Scientist: The target is an acyl carrier protein from a Betaproteobacteria bacterium: MRIDADLPDLAVYDEIITIFVERLNVTVPSLDADLLASGVLDSLALVELLVQLEGRYGIQIALETLDFDDFRSVAAIAAFIARERANGAKVQPLQ

The starting nanobody is: DVQLQASGGGSVQAGGSLRLSCVASQNVEQIYLMGWYRQVPGSQRERVALIYGDLTSYAGSVEGRFTISRDNAKNSIYLQMNNLKPEDSAVYYCRAYDGGIYWGQGTQVTVSS

Predicted complex (target, then binder):
């Protein structure tokens, strides 16, 4: 599978930050801040985040196969979303 | 807390131009993500333009017509709106992220056909 090298749109960054602030009640000091090491993104917060991302971007995220490094920062989450949207366009999901 | 004051709205004929200004109570150089949103009554606010450092992003409906910029010396961001259309009529809001989400008061833009 080819991985696109394009950087995500700022609108995706803004959306993710909005979810953190409004739904998770968490502030993010920078797009690259480590959310896992800081404890900001614990397991409960991660589940809520996944629900919000699936609804907002129309993607399906399999918790069982999740690579937690994709959620280490806002920038990583945005890149993950871009990849999942591209994969959905190239490969039809099983229903 | 960040206080934002938006101005520059008004009435203009289709094809005209307006420049919106948003002055921040804190140094805009230290505010990572700022932008402009707009809202028509009865609808959700929509993103118009965002700025983060040297990066900018625009809604597809305004790309090529609108330009967001930042002036650190005046502690402000701007939205230059060219080739305005009746569809651009809305209340425009400035937004900043700085440890939280902060909104300015709206400034009305009205574009006559």

Colleague: Every structure and every effect on binding here is computed rather than measured.

Scientist: Numbering each chain sequentially, what does the binder swap I101H do? I101, in CDR3, rests against the target's helical residues T18 and V21.

Colleague: The predicted effect is strongly negative, and the mutant has no reliable placement on the target. Histidine's polar ring is probably a poor substitute for an aliphatic side chain beside V21.

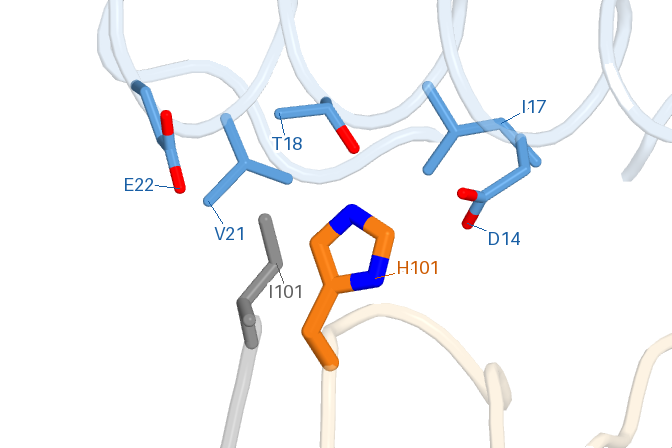
I101H near target T18 and V21, with the old side chain gray, the new one orange and target residues blue. Dashes in these pictures mark polar contacts in a single prediction; the description keeps to bonds found in a majority of the models.

Scientist: What about L50P and S57N in CDR2, with R95Y in CDR3? L50 contacts target L10, A11 and D14, while S57 touches L10 and hydrogen-bonds to D9. R95 forms a salt bridge with D14 and a hydrogen bond with T18.

Colleague: Together they have a large negative predicted effect, leaving no credible complex. Tyrosine cannot supply arginine's charge, and proline may distort the backbone, but the blame cannot be assigned to one swap.

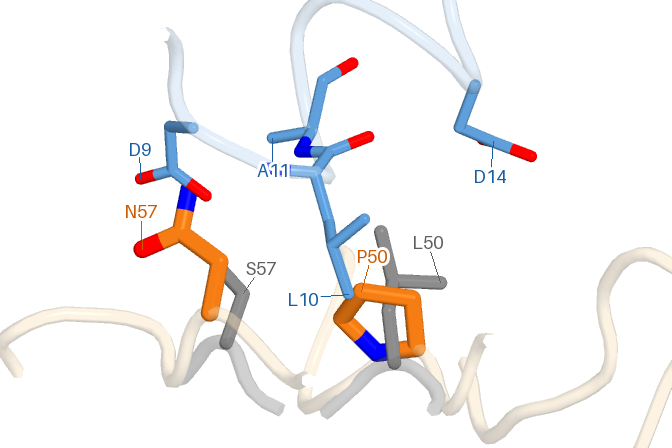
S57N and L50P, laid onto the earlier pose, near target D9, L10, A11 and D14.

Scientist: And Y97F? This CDR3 tyrosine lies against target I17, V21 and V28, and hydrogen-bonds to the V28 backbone.

Colleague: The predicted effect is neutral, so the starting design remains the incumbent. Phenylalanine keeps I17 and V28 but loses V21 and the hydrogen bond. Binder G99 gains a backbone-to-backbone hydrogen bond with target V28, which may compensate for the missing hydroxyl.

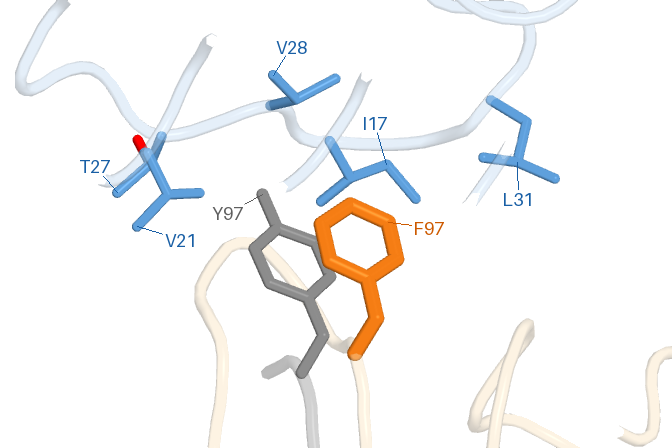
Y97F beside target I17, V21 and V28.

Scientist: Take L33V, I51N and I101M, one in each CDR. L33 touches target D14, I51 grazes L10, and I101 meets T18 and V21.

Colleague: The prediction is sharply negative, with no dependable binding arrangement. Valine shortens the reach toward D14, asparagine may disturb the nanobody's own packing, and methionine adds flexibility. Any of these could contribute.

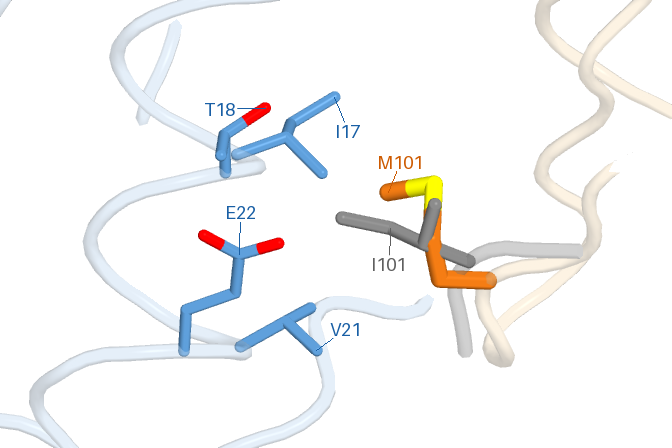
I101M, superimposed on the earlier pose, near target T18 and V21.

Scientist: How do L50Y, Y97F and I101V fare? L50 covers target L10, A11 and D14; Y97 meets I17, V21 and V28; I101 touches T18 and V21.

Colleague: Their predicted effect is strongly negative, and the binder's position becomes uncertain. Since Y97F alone is neutral, I suspect crowding by tyrosine at 50 or lost reach from valine at 101.

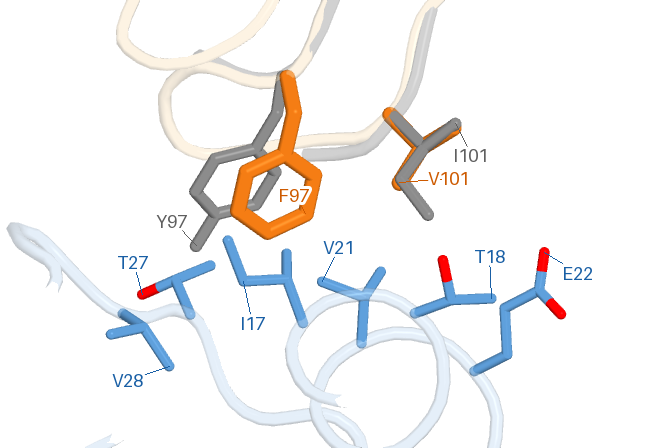
Y97F and I101V, laid onto the earlier pose, near target I17, T18, V21 and V28.

Scientist: Consider Y52T, S57T and Y97K. In CDR2, Y52 touches target L10 and L31, and S57 bonds to D9. Y97 sits on the I17, V21 and V28 patch.

Colleague: A large negative effect is predicted, without a trustworthy pose. Charged lysine plausibly suits that hydrophobic patch poorly, though losing the ring at 52 or adding a branch at 57 could also matter.

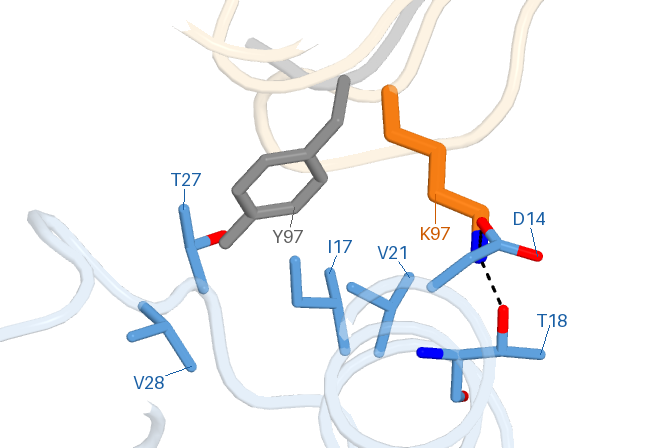
Y97K near target I17, V21 and V28.

Scientist: What happens with Y52V, S57A and G99P? Y52 contacts target L10 and L31, S57 contacts D9 and L10, and G99 in CDR3 only brushes T27.

Colleague: The predicted effect is negative. No placement is reliable enough to read contacts from, but alanine lacks the hydroxyl for D9, and proline may constrain CDR3 unfavorably.

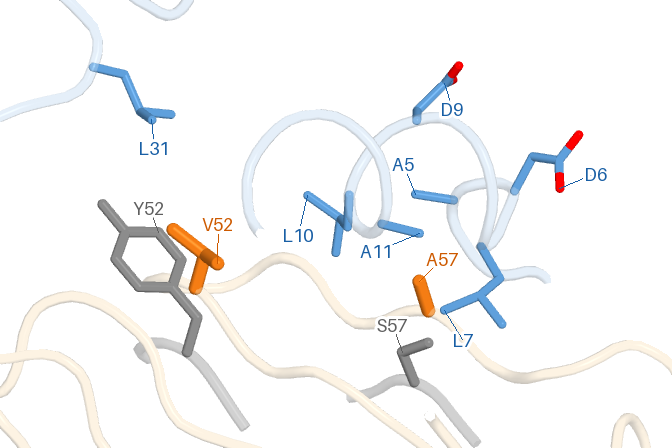
S57A and Y52V near target D9, L10 and L31.

Scientist: And S57G alone, at the serine that bonds to target D9 and touches L10?

Colleague: That single swap has a strongly negative predicted effect and leaves no convincing complex. Serine evidently matters here, perhaps through its hydrogen bond, perhaps also because glycine loosens the backbone.

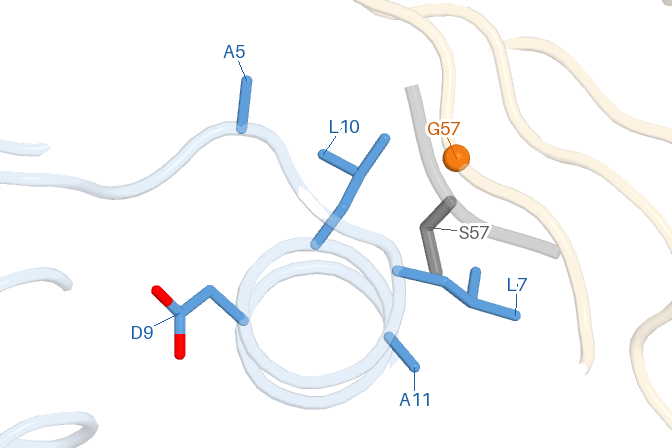
S57G beside target D9 and L10.

Scientist: What about L55R in CDR2, where leucine touches target L10?

Colleague: The predicted effect is positive, and this mutant becomes the incumbent. Arginine keeps L10, reaches target L7, and hydrogen-bonds to Y13 and the P8 backbone. Its long stem probably preserves leucine's packing while its tip supplies hydrogen-bond donors that leucine lacks.

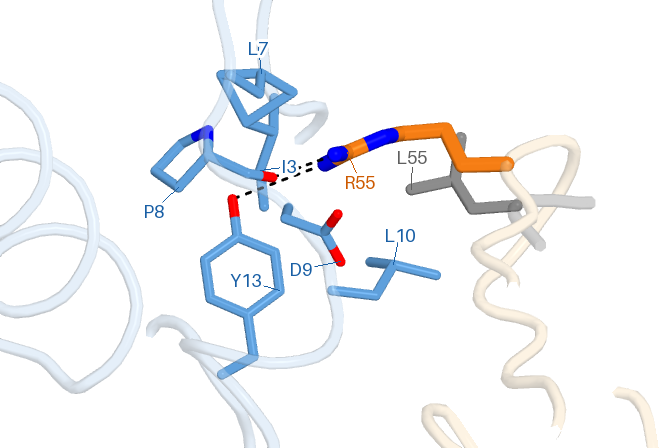
L55R among target L7, P8, L10 and Y13.

Scientist: On that background, take Q30D in CDR1 with Y97F and G100T in CDR3. Q30 and G100 have no lasting target contacts. Y97 now touches target I17 and V28 and bonds to the V28 backbone.

Colleague: The prediction is positive, and all three swaps carry forward. F97 keeps both packing partners, and T100 grazes target V21. Binder G99 gains the backbone bond to target V28, and binder I101 picks up I17. CDR3 may settle more snugly, but no swap can take sole credit, and Y97F by itself is neutral in the starting design.

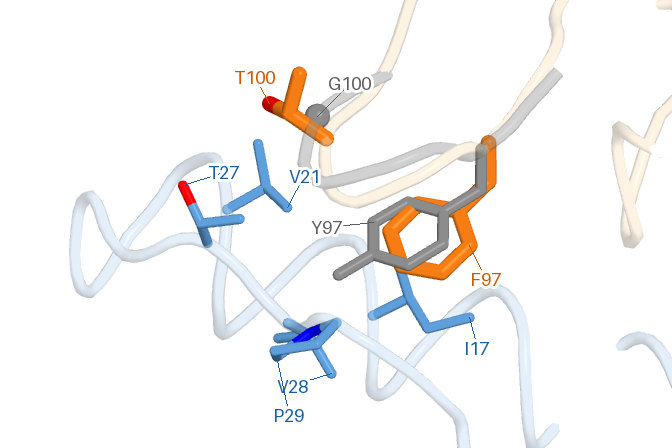
Y97F and G100T near target I17, V21 and V28.

Scientist: How about Y32P, Y52R and D98L? In the incumbent, Y32 of CDR1 touches target S30, Y52 touches L10, and D98 of CDR3 has no regular partner on the target.

Colleague: Their combined predicted effect is positive, making this the new incumbent. P32 rests on target L31, R52 spans L10 and L31, and L98 still makes no steady contact. Better coverage of L31 may help. So might adding a positive charge and removing a negative one near an acidic target, though the contributions cannot be separated.

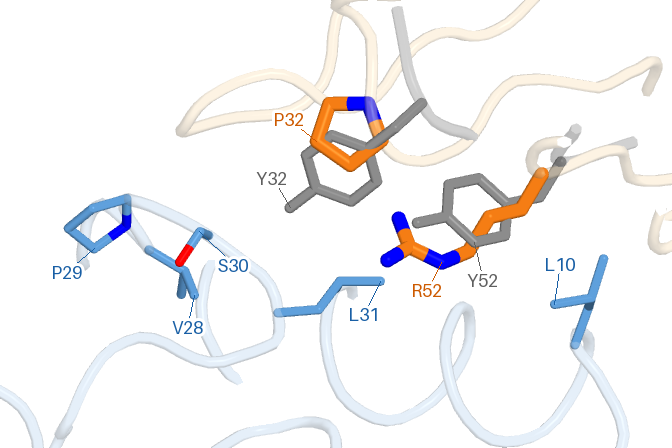
Y32P and Y52R near target L10, S30 and L31.

Scientist: What does G99T do, given that glycine's backbone bond with target V28?

Colleague: The predicted effect is neutral, so glycine stays. Threonine keeps the bond and touches target P29, while binder R47, in the framework, adds packing against E15. A backbone bond need not depend on the side chain, which may explain the tolerance.

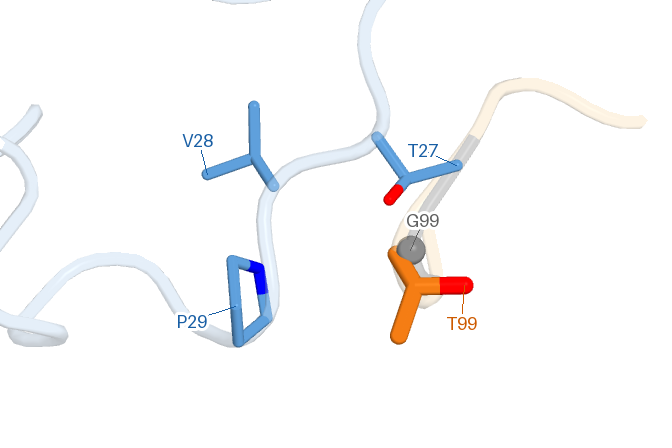
G99T beside target T27, V28 and P29.

Scientist: And V28I, at the binder's own V28 in CDR1? It has no persistent contact with the target.

Colleague: Essentially no effect is predicted, and the incumbent stands. Isoleucine finds no partner either, consistent with a conservative swap outside the interface.

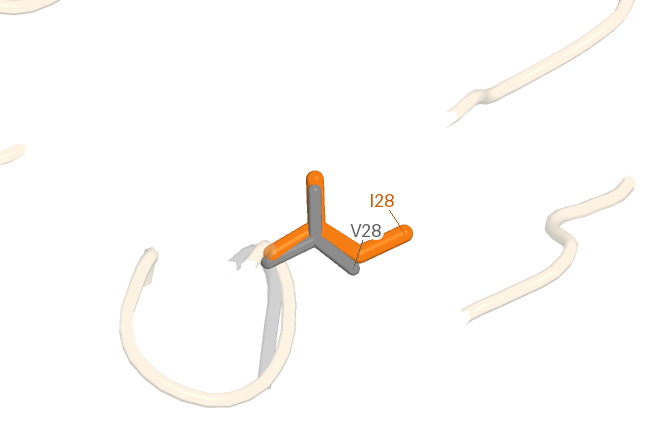
Binder V28I, with no target residue close enough to draw.

Scientist: What about F97M? The ring now lies against target I17, V28 and L31.

Colleague: This has a negative predicted effect. Methionine retains only I17, and binder P32 loses target L31, although binder I101 gains T18. A broad, rigid ring seems better able to bridge the target's helix and neighboring loop than a flexible chain.

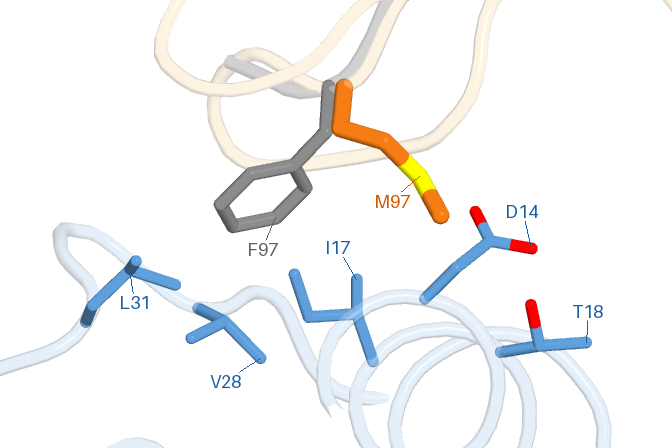
F97M near target I17, V28 and L31.

Scientist: Consider L33I, L50S and I51T. L33 touches target L10 and D14, L50 covers those and A11, and I51 just skims L10.

Colleague: The net predicted effect is neutral, and the swaps are not kept. I33 shifts to target Y13 and L31, while T51 still skims L10. S50 hydrogen-bonds to target D14 and binder R95 gains a bond to its backbone, but the binder's framework Y37 loses its own bond to D14. The gains and losses may cancel.

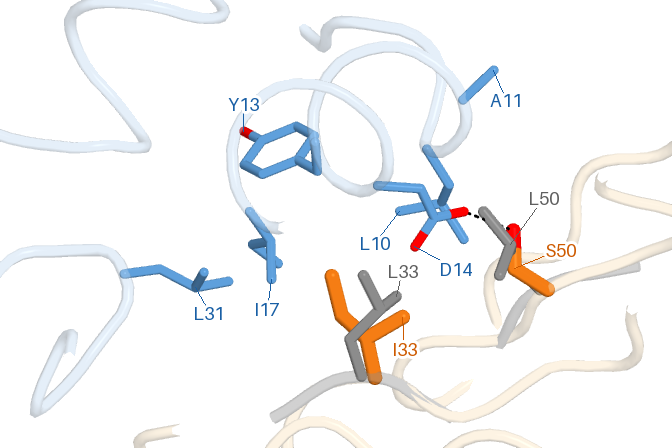
L33I and L50S near target L10, Y13, D14 and L31.

Scientist: How do R52K, R55K and G99E fare? R52 touches target L10 and L31. R55 touches L7 and L10 and bonds to the P8 backbone, and G99 bonds to the backbone of target V28.

Colleague: The predicted effect is negative. K52 keeps its partners and adds target Y13, and E99 keeps its bond and adds T27. However, K55 retains only L10, and binder L33 loses L10. Lysine may fail to reproduce arginine's reach and hydrogen bonding at 55, or glutamate may be unwelcome near an acidic target.

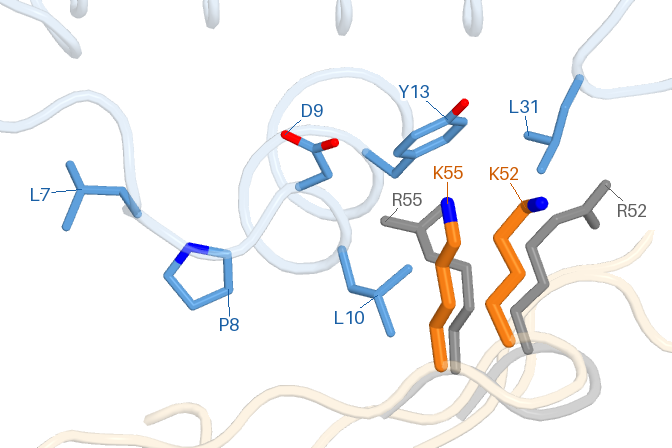
R55K and R52K near target L7, P8, L10, Y13 and L31.

Scientist: What about L33Y, S57Y and R95N? L33 touches target L10 and D14, S57 bonds to D9 beside L10, and R95 pairs with D14 and bonds to T18.

Colleague: The prediction is strongly negative, with no well-defined complex. Asparagine cannot form the salt bridge, and the bulky tyrosines may crowd the surface around target L10.

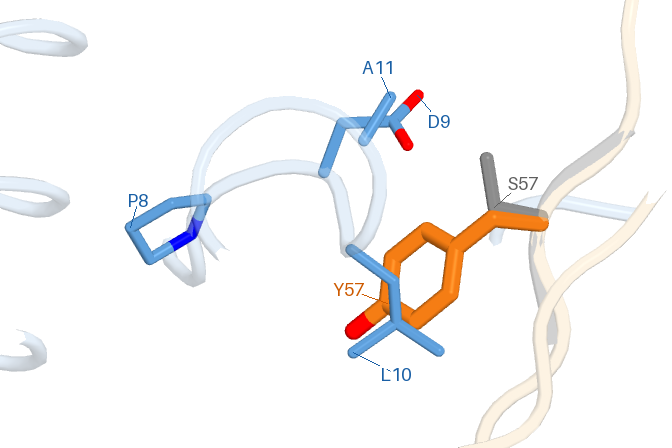
S57Y, overlaid on the earlier pose, near target D9 and L10.

Scientist: Which design comes out best overall?

Colleague: The incumbent carrying Q30D, Y32P, Y52R, L55R, Y97F, D98L and G100T. Relative to the start, the predicted effect is strongly positive, and the interface is modelled with confidence. Its sequence is: DVQLQASGGGSVQAGGSLRLSCVASQNVEDIPLMGWYRQVPGSQRERVALIRGDRTSYAGSVEGRFTISRDNAKNSIYLQMNNLKPEDSAVYYCRAFLGTIYWGQGTQVTVSS

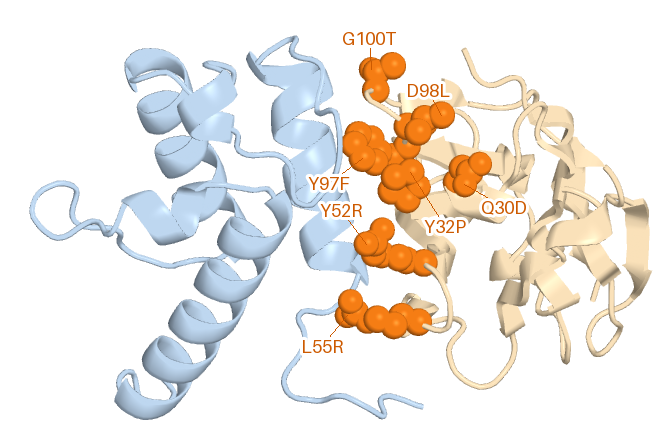
The whole final complex, with the target pale blue, the binder pale orange and side chains that differ from the start as orange spheres.

Scientist: So what does this target want from a binder?

Colleague: The predictions favor polar partners for its acidic residues and close packing on the hydrophobic ones nearby. Binder Y37, R47 and R95 converge on target D14, with R47 also pairing with E15, although none is changed in isolation. Serine is favored at binder 57, facing target D9, and arginine at 55, reaching the L7 and P8 loop.

For packing, they favor an aromatic ring at binder 97 across target I17, V28 and L31, and isoleucine at 101 against V21, with the backbone at 99 bonding to target V28. Binder P32 and R52 cover target L31, but their support comes from a combined mutant. Binder 33 and 50 tolerate isoleucine and serine when changed along with I51T.

The predictions argue against glycine at 57, histidine at 101 and methionine at 97. Less certainly, since those swaps come in groups, they also discourage removing the charge at 95, putting lysine at 55 or 97, and placing proline or tyrosine at 50.